Working an acidic, methionine-studded helical face with a nanobody: a mutation-by-mutation walkthrough

The difficulty with this site is that it asks for two kinds of chemistry at once. The surface is mostly helical and rich in acids (E50, E62, E69, E73, E77, plus D60 in a loop), which calls for positive charge and hydrogen bonding. Threaded between those acids are greasy side chains (L54, M63, M66, V70, L74), which want to be covered by something nonpolar or aromatic. A binder has to answer the charges without leaving the grease exposed, and has to fit its loops closely against helices while doing so.

The target is a PCRF domain-containing protein from Bacteria, possibly just one domain of it. The structures below are computed models, and each gain, loss or tie in binding is likewise a calculated estimate, not a measurement.

Target sequence: RYDELNELLSDPDVVSDPKRLRALSKEQSGITAPVETYREYKNVNEQINETKDLLGEKLDDEMREMAKEVFAELQKEKADLEERLKLLL

The binder is a nanobody, numbered here sequentially along the chain shown, so the numbers may differ from standard antibody schemes.

Starting binder: DVQLVESGGGLVQAGGSLRVSCAASGRTDSIRIMGWFRQAPGKEREFVAAINLAGGSTYYADSVKGRFTISRDSAKNTVYLQMNSLKPEDTAVYYCAAIDKHRVLGANRPSSYNYWGQGTQVTVSS

Folding the sequences together gives this model.
Amino acid sequence: RYDELNELLSDPDVVSDPKRLRALSKEQSGITAPVETYREYKNVNEQINETKDLLGEKLDDEMREMAKEVFAELQKEKADLEERLKLLL
Amino acid sequence: DVQLVESGGGLVQAGGSLRVSCAASGRTDSIRIMGWFRQAPGKEREFVAAINLAGGSTYYADSVKGRFTISRDSAKNTVYLQMNSLKPEDTAVYYCAAIDKHRVLGANRPSSYNYWGQGTQVTVSS
Repeated sequence: RYDELNELLSDPDVVSDPKRLRALSKEQSGITAPVETYREYKNVNEQINETKDLLGEKLDDEMREMAKEVFAELQKEKADLEERLKLLL
Repeated sequence: DVQLVESGGGLVQAGGSLRVSCAASGRTDSIRIMGWFRQAPGKEREFVAAINLAGGSTYYADSVKGRFTISRDSAKNTVYLQMNSLKPEDTAVYYCAAIDKHRVLGANRPSSYNYWGQGTQVTVSS
């Protein structure tokens, strides 16, 4: 429905009809936040997995510390996104 | 999206110092890591230094450790490379690069960086 709403909001017939445009924009705002939040959550999980793989390689101490720092940032971002999804669903 | 603009390159004598800057504009809140690469004529692009904008940790290539310092401004959208004790082998085009928060990590890998500047020439005369 997200892609369908984006197409409708670009349709000249829709954008010229204030009542219809307003109704579709309201529906889009109710869907956009959960969809984008879930996409972000998937991406953060992919980055966590890739950072785990990096930490499993032979790294010098400085690179390992930077990767650990990023891993901790990603874990916090994951937890924040999980809370947001709970509230949106 | 994100635009990176380098400045501060130039000609300097061996043993001298030079500071190059990189200003990020656009969607700068999407950047996790900024770094510097360099490419001398006929050579492949090589990693120089990187900084995690949020946490502040840094990583340097062995060839520049103790001579170069990467830093960031308080707004975290500009990074600097202070280059001291410069050698003729430091002569190169220096490129600023950034890793988006939605991209694979690998601060020393060019393939991990999805935004690149145009480069600034640094020439170290003997």

In the starting model, binder R32 (CDR1) forms salt bridges with target E73 and E77. In CDR2, N52 hydrogen-bonds to E69 and E73, S57 to E69, and Y59 to D60, with Y59 also packing against M63. Framework K65 pairs with E62. CDR3 adds lighter contacts around N43, Q47, E50 and M63. This is the first incumbent.

Trial 1 combines R103V and G106R, both in CDR3. R103 only grazes target Q47, and G106 has no lasting contact. With R103V and G106R in place, predicted binding rises, so both mutations are carried forward. V103 still only grazes Q47, but R106 now packs on L54 and forms a salt bridge with E57, while the unchanged I33 (CDR1) settles against M66. A long, positive side chain plausibly suits a spot that offers both grease and an acid, though the pair was tested together.

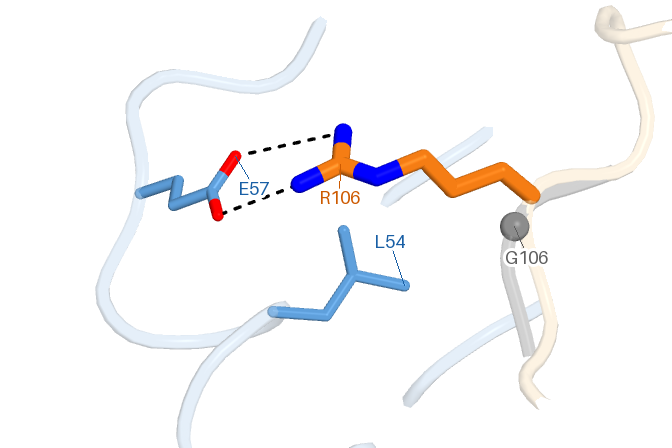
Close-up of G106R, with the old side chain in gray, the new one in orange, and target residues L54 and E57 in blue. Throughout, dashed lines are the polar contacts of just the one model drawn; the description keeps to bonds found in a majority of the models.

Trial 2 changes four CDR3 residues of the new incumbent: H102R, V104A, L105G and N114D. H102 packs on N43, V104 on E50 and L105 on V70, while N114 touches nothing on the target. If the four are introduced into the binder, binding to the target is predicted to improve, and they become part of the incumbent. R102 keeps the packing on N43 and adds a hydrogen bond to it from its own backbone. A104 packs on Q47 and E50, G105 gives up the V70 contact, and D114 stays clear of the target. The smaller residues may let the loop sit closer, but the four effects can't be separated.

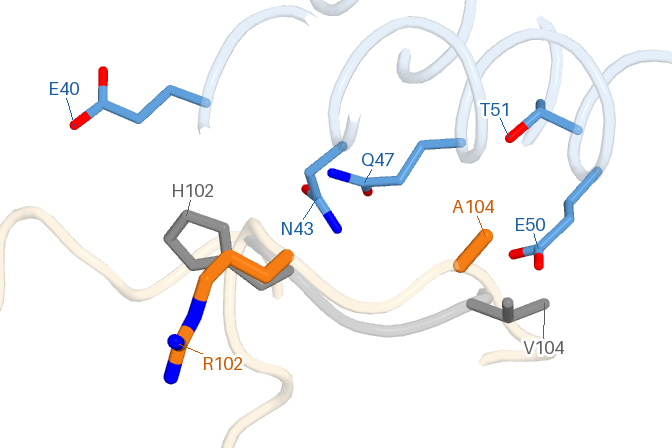
Close-up of H102R and V104A, with target residues E40, N43, Q47, E50 and T51.

Trial 3 pairs I33V (CDR1) with G55R (CDR2). I33 packs on M66, and the backbone of G55 hydrogen-bonds to E73. In terms of binding, I33V with G55R is predicted to be a large step backward from the incumbent, and neither is kept. The variant gives no pose reliable enough to read contacts from. Arginine's charge ought to suit E73, so the likelier problem is bulk, since glycine has no side chain and any replacement takes up space.

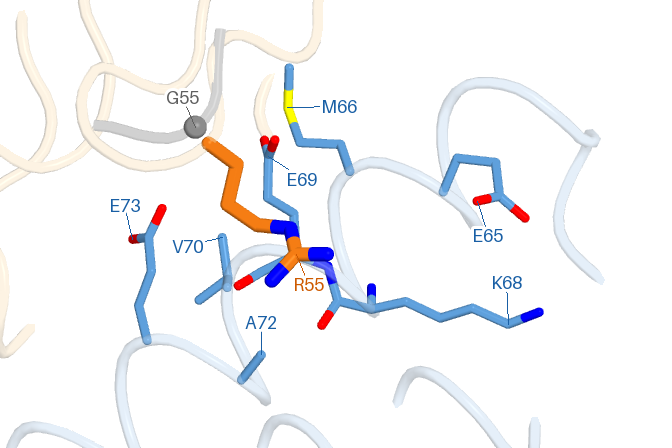
Close-up of G55R, with the variant laid onto the earlier design's pose, and target residues E65, M66, K68, E69, V70, A72 and E73.

Trial 4 returns to CDR3 with R102K, V103R, A104V and R106P. R102 holds N43 through packing and a backbone hydrogen bond, V103 grazes Q47, A104 packs on Q47 and E50, and R106 covers L54 and pairs with E57. Of the two, the incumbent and this variant, the better predicted binder of the target is the incumbent, so the mutations are dropped. K102 makes only fleeting contact with N43 and Q47, and R103 still just grazes Q47. V104 does reach T51 as well as Q47 and E50, and A107 picks up M63. P106 still packs on L54, but having no charge it can't keep the salt bridge to E57. The added packing evidently doesn't make up for what is lost, although the model can't say which loss matters most.

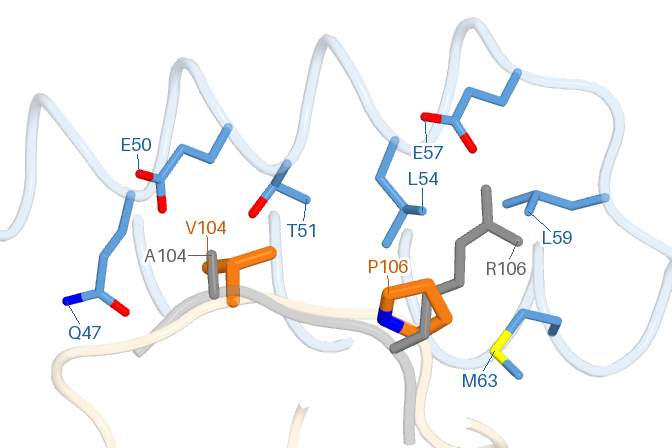
Close-up of A104V and R106P, with target residues Q47, E50, T51, L54, E57, L59 and M63.

Trial 5 makes I33F in CDR1 and G55H, S57Q and Y59H in CDR2. I33 packs on M66, and G55 offers its backbone to E73. S57 packs on M66 and hydrogen-bonds to E69 through both backbone and side chain, while Y59 hydrogen-bonds to D60 and packs on D60, E62 and M63. One would expect this variant, compared with the incumbent, to bind the target far more weakly, so the incumbent stands. No dependable pose comes out. All four replacements alter residues in direct contact, and histidine is a smaller, more polar ring than tyrosine for covering M63, but the blame can't be divided.

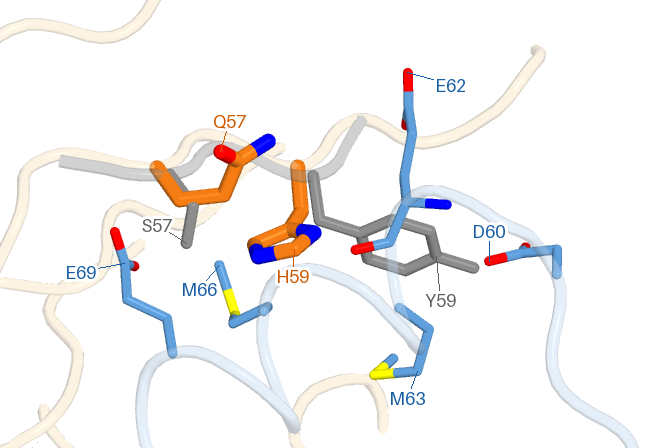
Close-up of Y59H and S57Q, with the variant laid onto the earlier design's pose, and target residues D60, E62, M63, M66 and E69.

Trial 6 tests K101R and N108D in CDR3. K101 gives Q47 a backbone hydrogen bond, and N108 packs on M63. Affinity class for K101R with N108D: predicted unaltered, and the incumbent is retained. R101 keeps the backbone bond and adds a salt bridge with E77, and D108 still packs on M63. Meanwhile R106 loses its salt bridge with E57. One ionic contact gained for one lost would fit a tie.

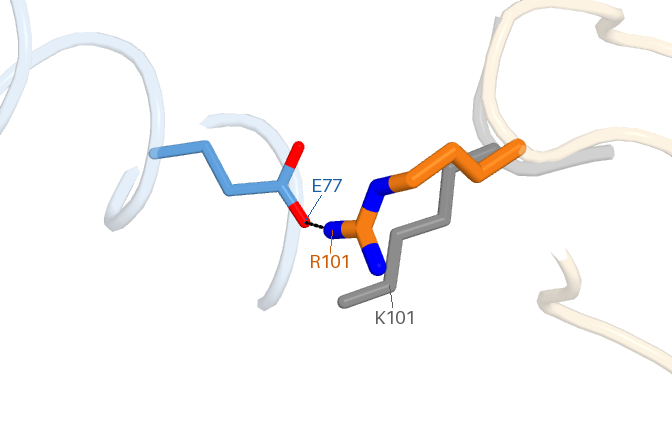
Close-up of K101R, with target residue E77.

Trial 7 introduces A50M (CDR2) and V103I (CDR3). A50 lightly brushes M66, and V103 does the same to Q47. With A50M and V103I in place, predicted binding falls sharply, and both are discarded. M50 actually packs on M63 and M66, while I103 changes little. However, I33 loses its packing on M66 and N52 its packing on E69. The larger side chain at 50 probably crowds out its neighbors, so new greasy contact comes at their expense.

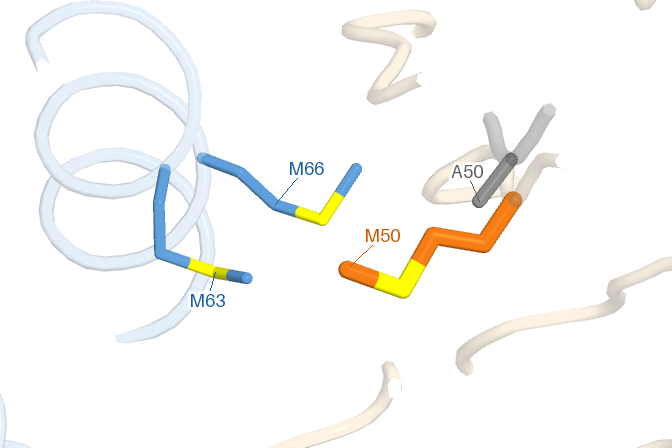
Close-up of A50M, with target residues M63 and M66.

Trial 8 combines A54P, G55S and Y59R in CDR2 with R102D in CDR3. A54 skims E73, G55 makes its backbone bond to E73, Y59 engages D60, E62 and M63, and R102 holds N43. If these four are introduced into the binder, binding to the target is predicted to weaken greatly, and the incumbent remains. No trustworthy pose survives. R102D replaces a positive charge with a negative one near an acidic surface, which is a plausible contributor, but three other mutations came with it.

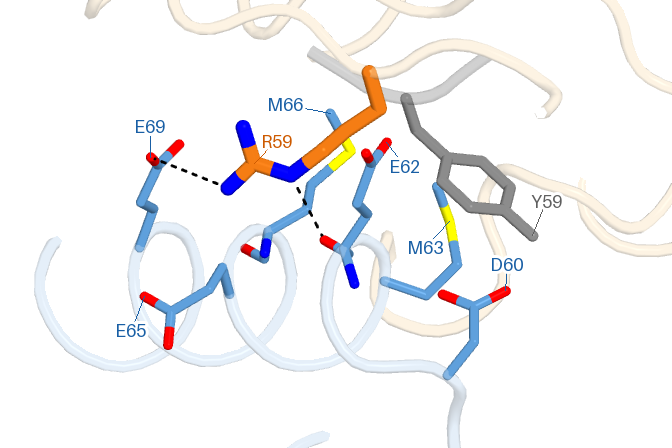
Close-up of Y59R, with target residues D60, E62, M63, E65, M66 and E69.

Trial 9 makes G56D in CDR2 and R102N and N108F in CDR3. G56 sits lightly by E69, R102 packs on and hydrogen-bonds to N43, and N108 packs on M63. In terms of binding, this trio is predicted to be a large step backward from the incumbent, and it is not adopted. Again there is no pose firm enough to interpret. An aspartate at 56 would bring negative charge toward E69, a likely source of repulsion, though its share of the loss is unknown.

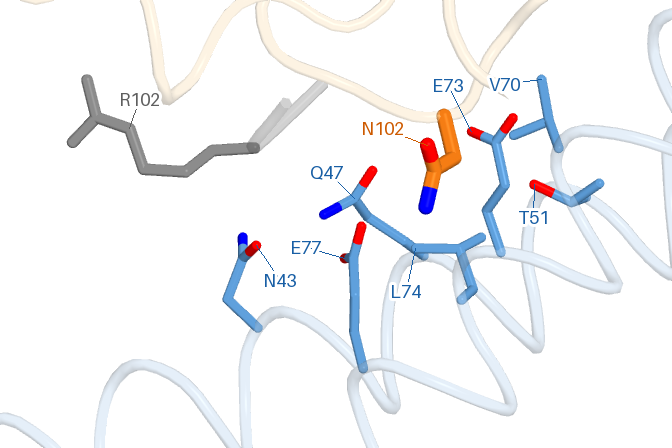
Close-up of R102N, with the variant laid onto the earlier design's pose, and target residues N43, Q47, T51, V70, E73, L74 and E77.

Trial 10 tries R32M in CDR1 with A50I, N52H and G56R in CDR2. R32 packs on V70 and forms salt bridges with E73 and E77. N52 hydrogen-bonds to E69 and E73 and packs on E69, while A50 and G56 only skim M66 and E69. Of the two, the incumbent and this variant, the better predicted binder is the incumbent, by a wide margin. The variant's contacts can't be read with confidence. Methionine could still cover V70 but has no charge to offer the two glutamates, which is probably part of the cost.

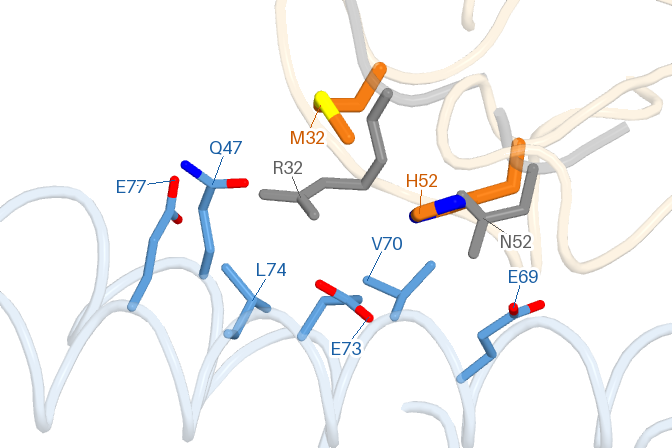
Close-up of N52H and R32M, with target residues Q47, E69, V70, E73, L74 and E77.

Trial 11 is a CDR2 pair, A54K and G55N. A54 skims E73, and G55 hydrogen-bonds to E73 through its backbone. One would expect this variant, compared with the incumbent, to bind the target much more weakly, and the incumbent is unchanged. The model settles on no reliable pose. Lysine's charge should be welcome near E73, so suspicion leans toward the side chain added at 55, without proof.

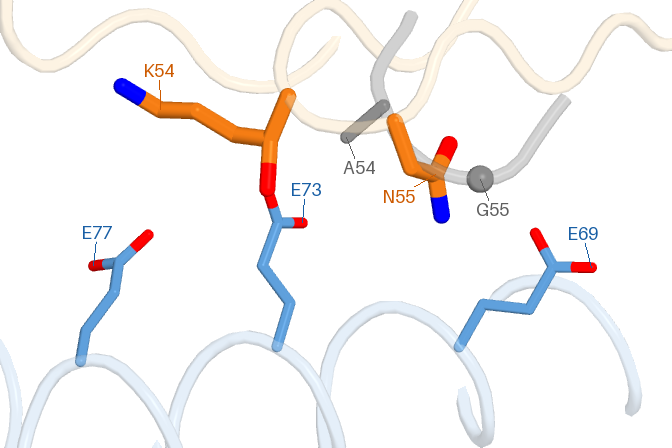
Close-up of G55N and A54K, with target residues E69, E73 and E77.

Trial 12 makes I51R and G56N, also in CDR2. I51 lightly touches M66, and G56 lightly touches E69. Affinity class for I51R with G56N: predicted unaltered, so neither is carried forward. R51 still just touches M66. N56 gains a backbone hydrogen bond to E69, while G55 loses its own to E73. Swapping one backbone bond for another may explain the tie.

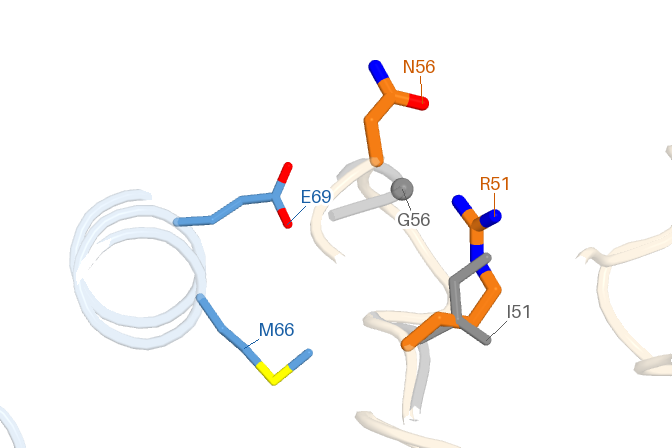
Close-up of G56N and I51R, with target residues M66 and E69.

Trial 13 joins R32N (CDR1) with S57H (CDR2). R32 packs on V70 and pairs with E73 and E77. S57 packs on M66 and makes backbone and side-chain hydrogen bonds to E69. With R32N and S57H in place, predicted binding falls steeply, and the incumbent holds. No confident contacts can be assigned. Asparagine is shorter than arginine and uncharged, so it can't replace the salt bridges, but S57H may contribute too.

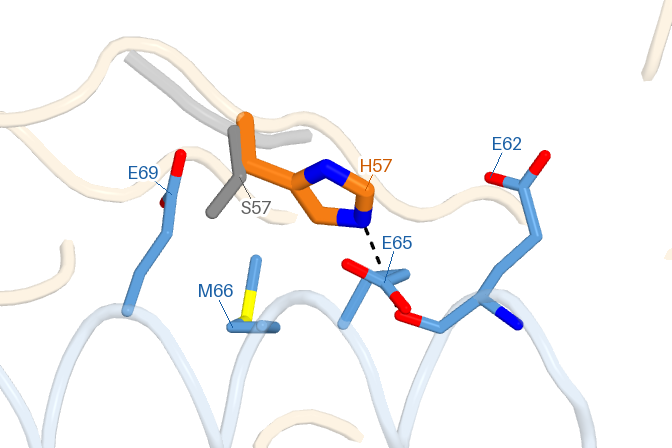
Close-up of S57H, with target residues E62, E65, M66 and E69.

Trial 14 takes the K101R and N108D pair from trial 6 and adds S112L, all in CDR3. K101 hydrogen-bonds to Q47 through its backbone, N108 packs on M63, and S112 has no lasting target contact. If the three are introduced into the binder, binding to the target is predicted to improve, and all three join the incumbent. R101 keeps the Q47 bond, but the E77 salt bridge seen in trial 6 is absent here. D108 stays on M63, and L112 touches nothing on the target. Contacts from I33 to M66, A104 to E50 and R106 to E57 drop out. Since the pair alone is neutral, S112L makes the difference in this context, yet the contacts don't explain how.

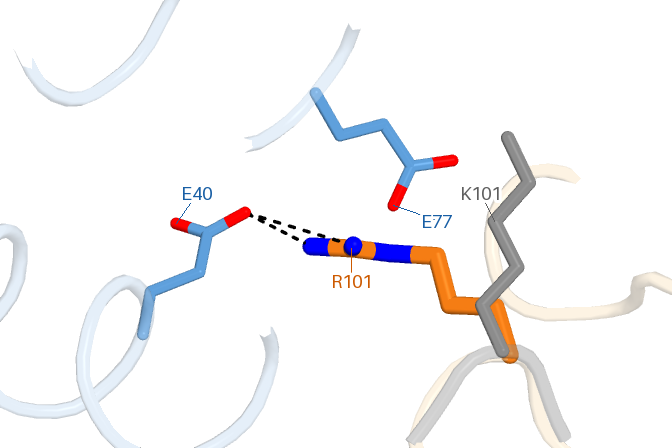
Close-up of K101R, with target residues E40 and E77.

Trial 15 places N52P and T58R in CDR2. N52 hydrogen-bonds to E69 and E73 and packs on E69, while T58 grazes E62 and M66. In terms of binding, N52P with T58R is predicted to be a large step backward from the incumbent, and both are rejected. The pose is too uncertain to read. Proline's side chain can't hydrogen-bond to the glutamates as asparagine's does, a probable part of the loss.

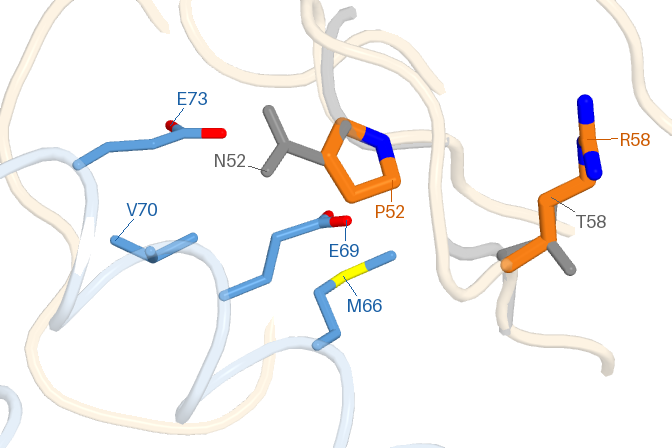
Close-up of N52P and T58R, with the variant laid onto the earlier design's pose, and target residues M66, E69, V70 and E73.

Trial 16 tests M34V (CDR1) and A54N (CDR2). M34 has no lasting target contact, and A54 skims E73. Of the two, the incumbent and this variant, neither is predicted to be the better binder, so the incumbent stays. V34 remains out of contact, while N54 hydrogen-bonds to and packs on E73. The polar side chain suits the acid, but R32, N52 and G55 already engage E73, so one more contact may add little.

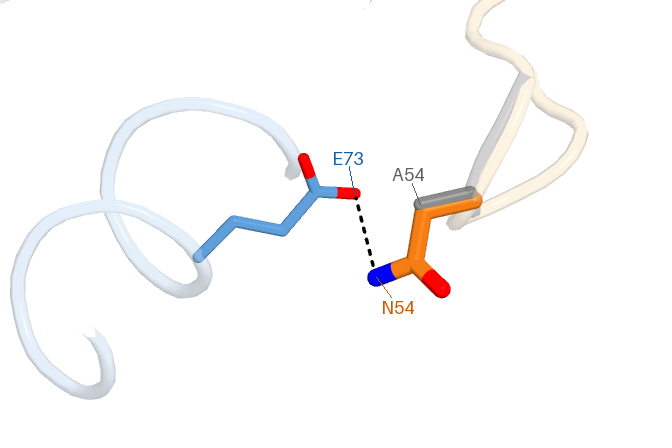
Close-up of A54N, with target residue E73.

Trial 17 repeats M34V and A54N and adds S111E in CDR3. As before, M34 makes no lasting contact and A54 skims E73; S111 doesn't touch the target either. One would expect this variant, compared with the incumbent, to bind the target just as tightly, and nothing is carried forward. N54 makes the same contacts with E73, and E111 reaches nothing on the target, which fits its lack of effect.

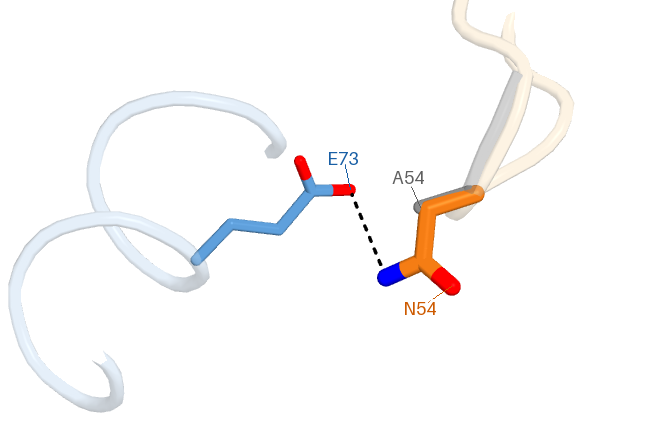
Close-up of A54N in the variant that also carries S111E, with target residue E73.

The overall best is therefore the trial 14 design, predicted to bind far better than the starting nanobody. It carries K101R, H102R, R103V, V104A, L105G, G106R, N108D, S112L and N114D, all in CDR3.

Final binder: DVQLVESGGGLVQAGGSLRVSCAASGRTDSIRIMGWFRQAPGKEREFVAAINLAGGSTYYADSVKGRFTISRDSAKNTVYLQMNSLKPEDTAVYYCAAIDRRVAGRADRPSLYDYWGQGTQVTVSS

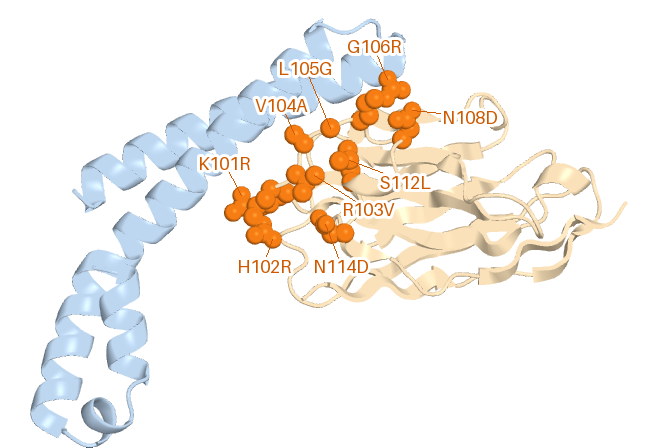
The whole final complex, with the target in pale blue, the binder in pale orange, and the side chains that differ from the start shown as orange spheres.

What does this target want from a binder? The predictions favor a long, positive side chain at 32, where arginine meets E73 and E77, and a small polar one at 52 and 57, where asparagine and serine serve E69. They favor tyrosine at 59, covering M63 while hydrogen-bonding to D60, and lysine at 65 opposite E62. Position 55 looks best left as glycine: R, H, S and N all appear in variants that lose badly, though always with other mutations. Position 50 seems to want something small, since both M and I appear in large losses. In CDR3, arginine at 102 is favored over K, D and N, again with company each time. Arginine at 106 came in with a gain, and its packing on L54 outlasts its salt bridge with E57. Positions 54 and 56 accept asparagine in the pairs tested, without gain. The things to avoid are losing the positive charge at 32, bringing negative charge close to E69, and trading the CDR2 hydrogen bonds for bulk. S112L is a reminder that a residue with no target contact can still shift the prediction for reasons the model doesn't show.